# Side-chain replacements in a minibinder against Kil protein

The target was Kil protein.

Target sequence: MNEPVRKGNVYRSPAPTAQAYLIMETGTKTATVINIRSGREYIIRLAALANEYELIGTPYATKKETI

Starting binder sequence: MSKEERRREEIAQQMIMAFASILKNQPKKEAEKLIKDDVKNFVRKGRRSGRPKLYLRQAKKAFKETGDPDFEFIVRLFEEELAQ

A model of the two together, with the target as the first chain:
Amino acid sequence: MNEPVRKGNVYRSPAPTAQAYLIMETGTKTATVINIRSGREYIIRLAALANEYELIGTPYATKKETI
Amino acid sequence: MSKEERRREEIAQQMIMAFASILKNQPKKEAEKLIKDDVKNFVRKGRRSGRPKLYLRQAKKAFKETGDPDFEFIVRLFEEELAQ
């Protein structure tokens, strides 16, 4: 699924550890993310998130925004 | 409230929402394992910081506001890890 990177999306890393990253902010070319396991902040390129990571969550909402 | 405290609360809220979104968007067994492992590690390493209790508070708030059992599952995970 090819959604724009946005705050609240959750991505799974392609690495064997399969760690998950929560999008906190997006800039022009990068996003500030938090590793869900460690709570640490990182900077990841938007292109990498869109092309190499797996989207595994979208912003939580009430039942009408589950899609 | 300080700028840093507001940021910590926002992060906690968003992390709880992220856990719930994983439960809703991934196969149940995989989602539960991922979240259990991450909560365990997070609580173990962050116990002194007060962050795990902040996350628990946000999870309880989300469950109260929505009634969604996914938040109840998240609350139980944090309570179990904090009790150890």
């Amino acid at each position: 699924m090819n959604e724009p990177v946005r705050k609240g999306n959750v991505y799974r890393s392609p690495a064997p550890t399969a760690q998950a990253y929560l999008i906190m902010e997006t800039g022009t070319k990068t996003a500030t993310v938090i590793n869900i396991r460690s709570g640490r902040e990182y900077i990841i390129r938007l292109a990498a998130l869109a092309n190499e990571y797996e989207l595994i969550g979208t912003p939580y909402a009430t039942k009408k925004e589950t899609i | 409230m300080s700028k840093e405290e507001r940021r910590r609360e926002e992060i906690a809220q968003q992390m709880i929402m992220a856990f719930a979104s994983i439960l809703k968007n991934q196969p149940k067994k995989e989602a539960e394992k991922l979240i259990k492992d991450d909560v365990k590690n997070f609580v173990r390493k962050g116990r002194r910081s007060g962050r795990p209790k902040l996350y628990l508070r946000q999870a309880k708030k989300a469950f109260k506001e929505t009634g969604d059992p996914d938040f109840e599952f998240i609350v139980r995970l944090f309570e179990e890890e904090l009790a150890q």

All structures and binding effects described here were inferred by computation, and none was measured.

## Mutant 1

The binder received arginine in place of Glu10, valine in place of Ile11 and leucine in place of Arg51. In helix 1, Glu10 had formed a salt bridge with target Lys7 and touched Met24, while Ile11 lay against target Ile34. Arg51, in helix 3, had grazed target Ser38 and Gly39.

Predicted binding was weaker, and the starting design remained the parent. Val11 still reached Ile34, but Arg10 and Leu51 held no contacts, and binder Arg7 lost its salt bridge to target Glu25. Charge reversal beside Lys7 was a plausible cause, though not tested alone.

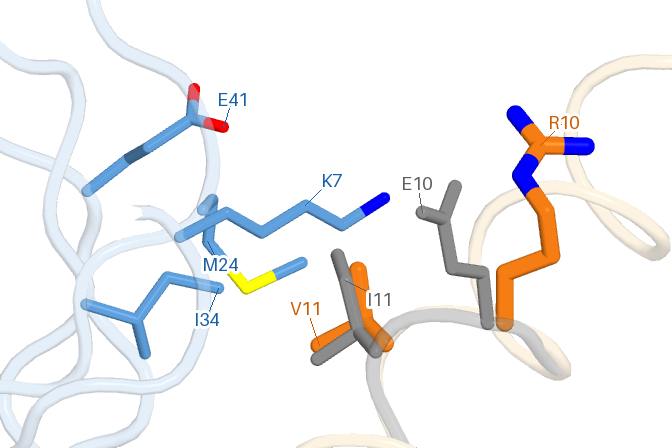
Binder Val11 and Arg10 near target Lys7, Met24, Ile34 and Glu41, with old side chains gray, new ones orange and target residues blue. Each close-up shows one of several predicted models, with close polar atoms joined by dashes; some don't hold up in repeat predictions, and the text doesn't count them.

## Mutant 2

This mutant carried leucine in place of Ala20, isoleucine in place of Thr66 and valine in place of Asp68. All three originals had met target Tyr60: Ala20 by packing, Thr66 glancingly, and Asp68 through a hydrogen bond from a loop.

The result was a large predicted loss, with no reliable placement of the binder. Crowding around the tyrosine, loss of the hydrogen bond, or both may have contributed.

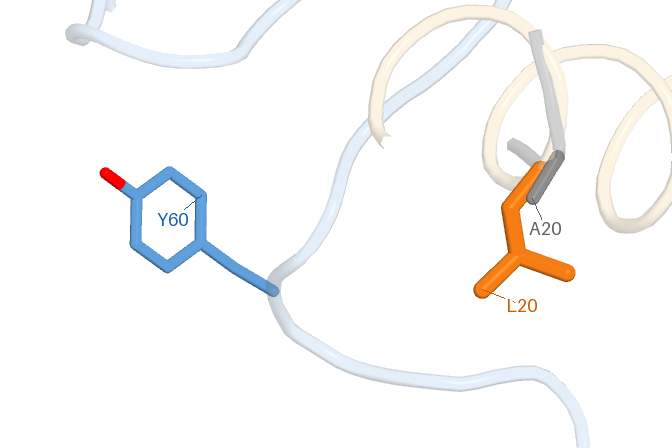
Leucine in place of binder Ala20, with target Tyr60.

## Mutant 3

Asparagine was put in place of binder Asp38, a helix 2 residue resting against Ile36 and Arg37 of a target loop.

The mutant was predicted to bind more weakly. Asn38 kept those neighbors and hydrogen-bonded to the Arg37 backbone, while binder Phe42 reached Ile36 and binder Lys45 bonded to the backbone of target Ser38. The added contacts may not have repaid the removal of a negative charge near the arginine.

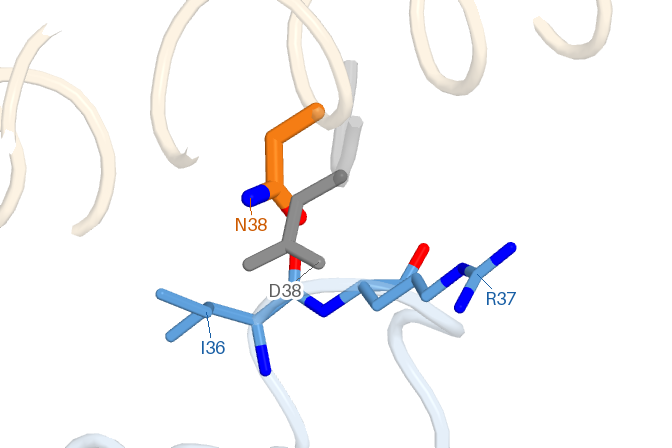
Asparagine in place of binder Asp38, with target Ile36 and Arg37.

## Mutant 4

Next came glutamine in place of Asp38, at the same site beside target Ile36 and Arg37.

This too was computed to be unfavorable. Gln38 retained the packing and bonded to the Arg37 backbone. Binder Met15 and Phe42 gained contacts with target Ile34 and Ile36, respectively, and binder Ser21 bonded to the backbone of target Thr58. Two neutral amides had now fallen short, suggesting that the charge mattered.

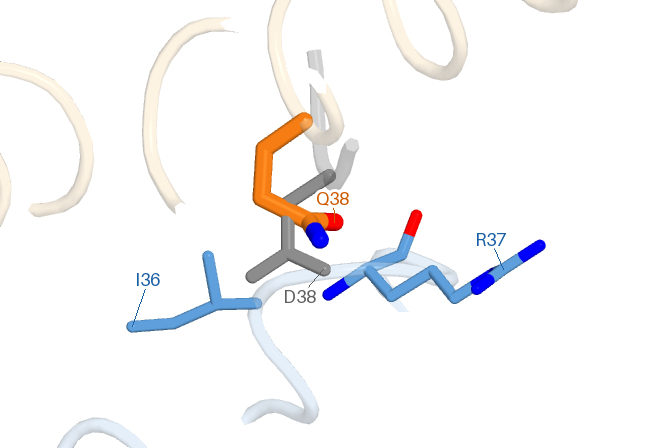
Glutamine in place of binder Asp38, with target Ile36 and Arg37.

## Mutant 5

The binder took alanine in place of Arg51, which had only brushed target Ser38 and Gly39.

Predicted binding was essentially unchanged, and the parent was retained. Ala51 made no lasting contact, so the arginine apparently contributed little in this setting.

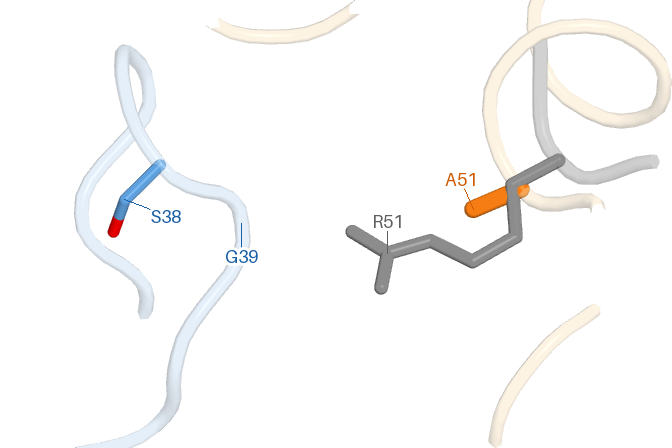
Alanine in place of binder Arg51, with target Ser38 and Gly39.

## Mutant 6

Threonine was introduced in place of Met15, which had extended from binder helix 1 to target Leu22 and Ile36.

A predicted gain made this mutant the new parent. Thr15 touched only Ile36, and binder Asp38 left that residue. Binder Ser21 bonded to the backbone of target Thr58, while binder Glu10 came near the like-charged target Glu25. The shorter side chain may have let the helix settle differently, although the contacts offered no clear explanation.

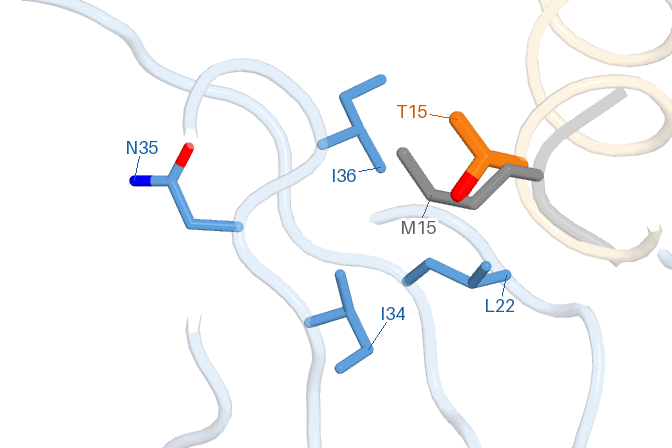
Threonine in place of binder Met15, with target Leu22, Ile34, Asn35 and Ile36.

## Mutant 7

This mutant combined leucine in place of Glu4, methionine in place of Gln14 and asparagine in place of Asp38. Glu4 had no stable target partner, and Gln14 had lain against target Lys7 and Met24. In the new parent, Asp38 formed a salt bridge with target Arg37.

Predicted binding fell. Leu4 found no partner, Met14 added target Leu22 to its neighbors, and binder Glu10 was no longer close to target Glu25. Asn38 touched Ile36 and traded the salt bridge for a bond to the Arg37 backbone, a possible source of the loss.

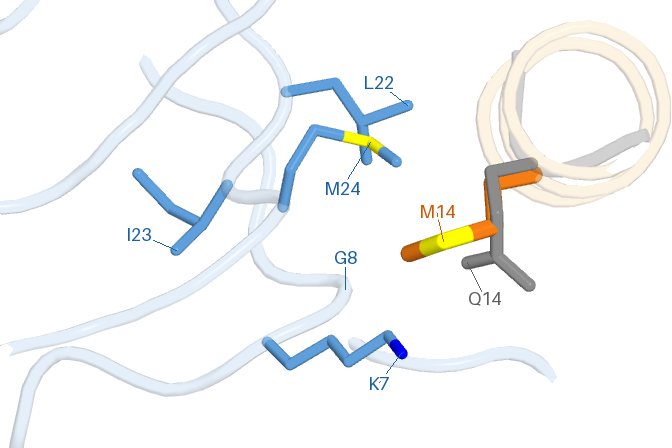
Methionine in place of binder Gln14, with target Lys7, Gly8, Leu22, Ile23 and Met24.

## Mutant 8

Asparagine in place of Asp38 was then tried alone in the Thr15 parent, where the aspartate paired with target Arg37.

The predicted loss was large. As in mutant 3, Asn38 touched Ile36 and bonded to the Arg37 backbone, binder Phe42 met Ile36, and binder Lys45 bonded to the backbone of target Ser38. The steeper penalty was consistent with giving up an established salt bridge.

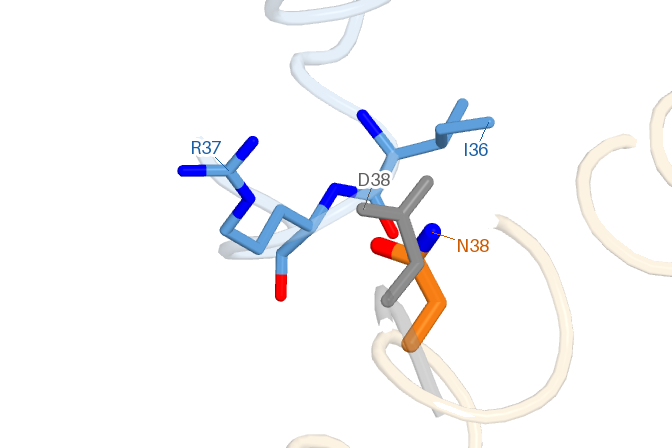
Asparagine in place of Asp38 in the Thr15 binder, with target Ile36 and Arg37.

## Mutant 9

The binder received asparagine in place of each of Asp38, Gly46 and Arg76. Asp38 had been paired with target Arg37, whereas Gly46 in helix 2 and Arg76 in helix 4 had no persistent target contacts.

This mutant was predicted to bind much more tightly and became the parent. Asn38 bonded to the Arg37 backbone and Asn46 to that of target Ser38, while Asn76 stayed clear of the target. Binder Asn41 gained a hydrogen bond to Arg37. Binder Phe42 formed a backbone-to-backbone bond with Arg37 and settled against target Gly39.

Since Asn38 alone had been unfavorable, the gain required one or both accompanying replacements. Asn46 was the likelier contributor, since its amide could help fasten helix 2 along the loop, but it was never tested separately.

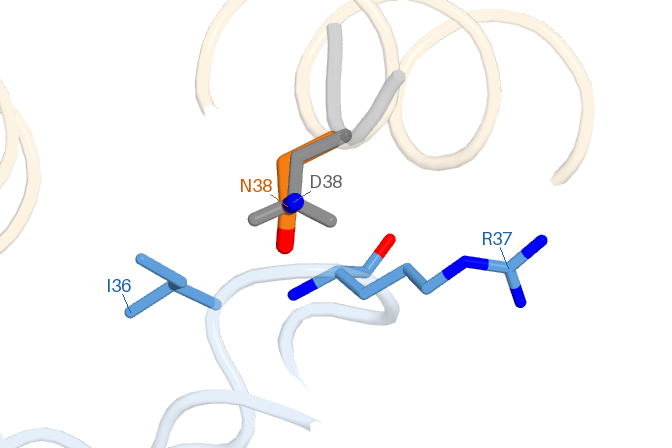
Asparagine in place of binder Asp38 in the triple mutant, with target Ile36 and Arg37.

## Mutant 10

Binder helix 1 took glutamate in place of Ala18, proline in place of Ala20 and glutamine in place of Asn25. The originals had touched target Leu22, Tyr60 and Gly57, respectively.

Predicted binding was far weaker, and no dependable bound arrangement emerged. A charge against leucine and a proline within a helix were both plausible liabilities, but their effects could not be separated.

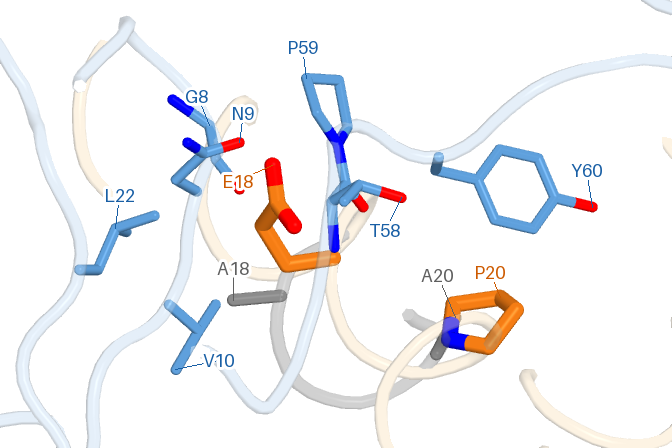
Binder Glu18 and Pro20, overlaid on the parent's pose, with target Gly8, Asn9, Val10, Leu22, Thr58, Pro59 and Tyr60.

## Mutant 11

Glutamine was substituted in place of binder Asp68, the loop residue hydrogen-bonded to target Tyr60.

The replacement was computed to be roughly neutral and was not kept. Gln68 only skimmed the tyrosine. The hydrogen bond therefore seemed dispensable, perhaps because binder Met17, Ala20, Lys24 and Phe71 also enclosed the ring.

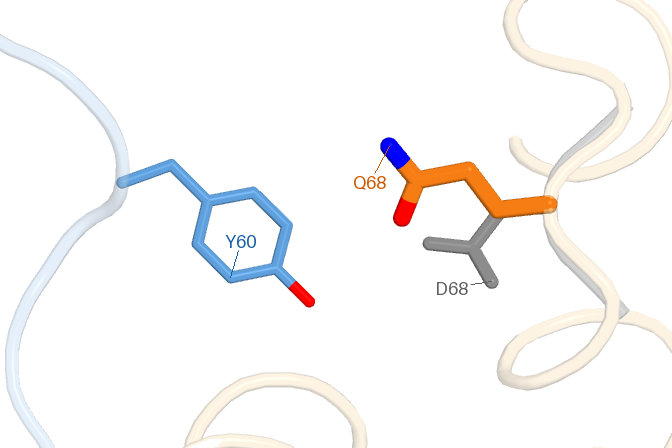
Glutamine in place of binder Asp68, with target Tyr60.

## Mutant 12

The binder carried aspartate in place of Glu10, which had paired with target Lys7, touched Met24 and lain near Glu25.

There was no appreciable predicted gain or loss, and the parent stood. Asp10 kept the salt bridge but withdrew from Met24 and Glu25. Lost packing may have been offset by reduced repulsion, or the charge pair may simply have mattered most.

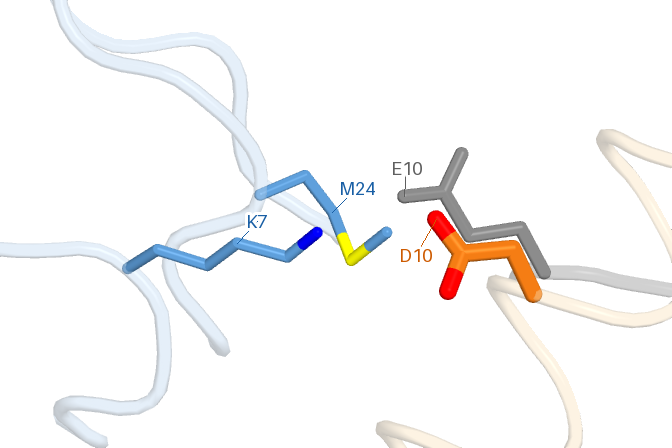
Aspartate in place of binder Glu10, with target Lys7 and Met24.

## Mutant 13

This mutant had glutamine in place of Asn25, alanine in place of Asn41 and histidine in place of Asn46. Asn25 had rested on target Gly57, Asn41 had hydrogen-bonded to target Arg37, and Asn46 had bonded to the backbone of target Ser38.

Predicted binding stayed about level, leaving the parent in place. Gln25 added hydrogen bonds to target Thr58, and His46 preserved the Ser38 bond. Ala41 kept only packing against Arg37. Binder Phe42 lost its bond to Arg37, and binder Ile22 left target Val10. Gains at one end of the interface may have balanced losses at the other.

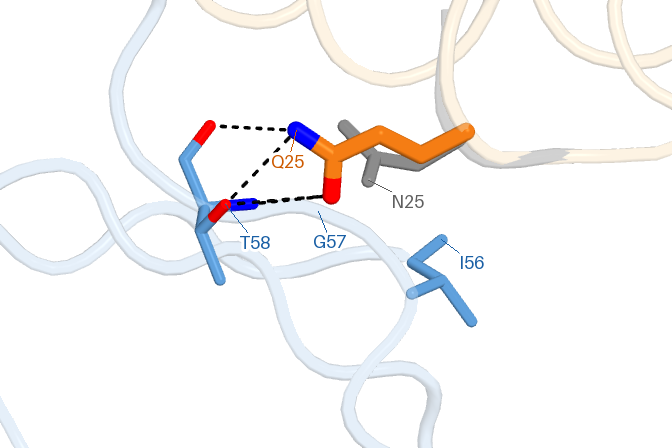
Glutamine in place of binder Asn25, with target Ile56, Gly57 and Thr58.

## Mutant 14

Asparagine was set in place of binder Arg51, which in this parent lay against target Gly39 and hydrogen-bonded to its backbone.

The outcome was a predicted loss. Asn51 held no target contact, and binder Asn41 lost a hydrogen bond to target Arg37. Unlike in mutant 5, the arginine had been well engaged, which probably made its reach worth preserving.

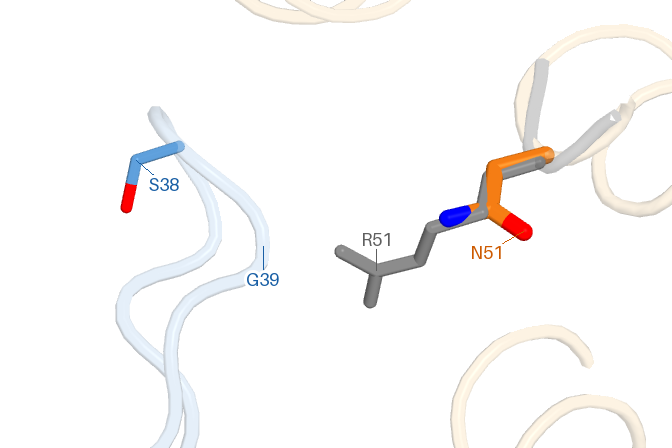
Asparagine in place of binder Arg51, with target Ser38 and Gly39.

## Mutant 15

The binder took leucine in place of Phe42, which had covered target Ser38 and Gly39 and bonded through its backbone to Arg37.

The replacement was computed to be strongly unfavorable. Leu42 made no stable contact, binder Asn46 lost its bond to Ser38, and binder Arg51 released Gly39. The flat aromatic ring probably seated the loop so that neighboring polar groups could reach its backbone.

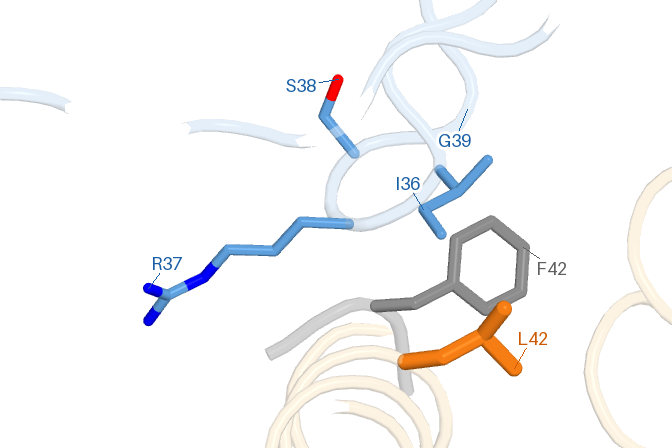
Leucine in place of binder Phe42, with target Ile36, Arg37, Ser38 and Gly39.

## Mutant 16

Arginine was put in place of Ile22, a binder helix 1 residue nestled against Val10 and Ile56 on the target's strands.

A large predicted loss followed, and the complex could not be modelled with confidence. This nonpolar patch was probably unable to accommodate a long, charged side chain.

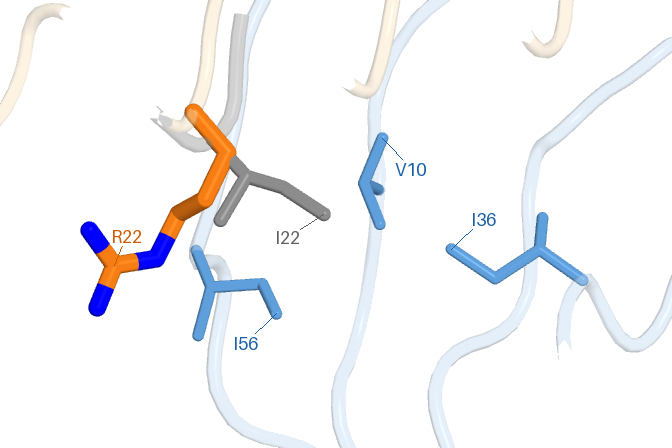
Arginine in place of binder Ile22, overlaid on the parent's pose, with target Val10, Ile36 and Ile56.

## The resulting design and the target's preferences

The best design was mutant 9, predicted to bind much more tightly than the starting binder. It carried Thr15, Asn38, Asn46 and Asn76.

Final binder sequence: MSKEERRREEIAQQTIMAFASILKNQPKKEAEKLIKDNVKNFVRKNRRSGRPKLYLRQAKKAFKETGDPDFEFIVNLFEEELAQ

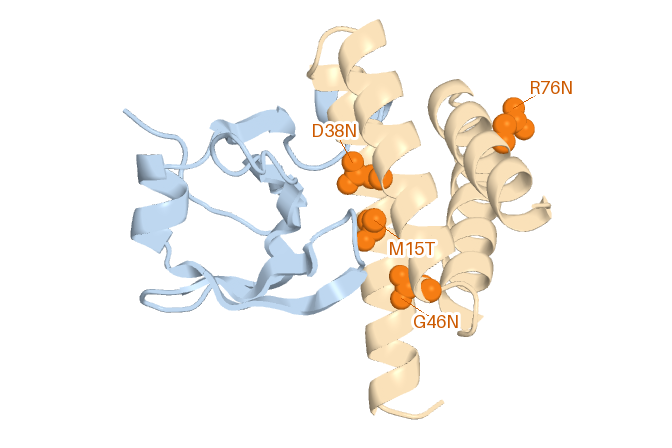
The final complex, with the target pale blue, the binder pale orange and side chains differing from the start as orange spheres.

Along binder helix 1, the predictions favored nonpolar Ile22 against target Val10 and Ile56, and threonine over methionine at position 15, beside target Ile36. Either acid served at binder position 10, opposite target Lys7. Small residues at binder positions 18 and 20, facing target Leu22 and Tyr60, appeared prudent, although these were changed only in combinations. The hydrogen bond from binder position 68 to Tyr60 seemed optional.

At the target loop from Arg37 to Gly39, the predictions favored aromatic Phe42 on the binder, supported by a hydrogen-bonding side chain at position 46 and the long Arg51. Binder position 38 favored aspartate, except when asparagine arrived together with Asn46 and Asn76.

The changes to avoid were a charge at binder position 22, leucine at 42, shortening an engaged Arg51 and neutralizing Asp38 on its own. Grouped replacements also argued, less conclusively, against a positive charge at 10, a charge at 18, and bulk or proline at 20.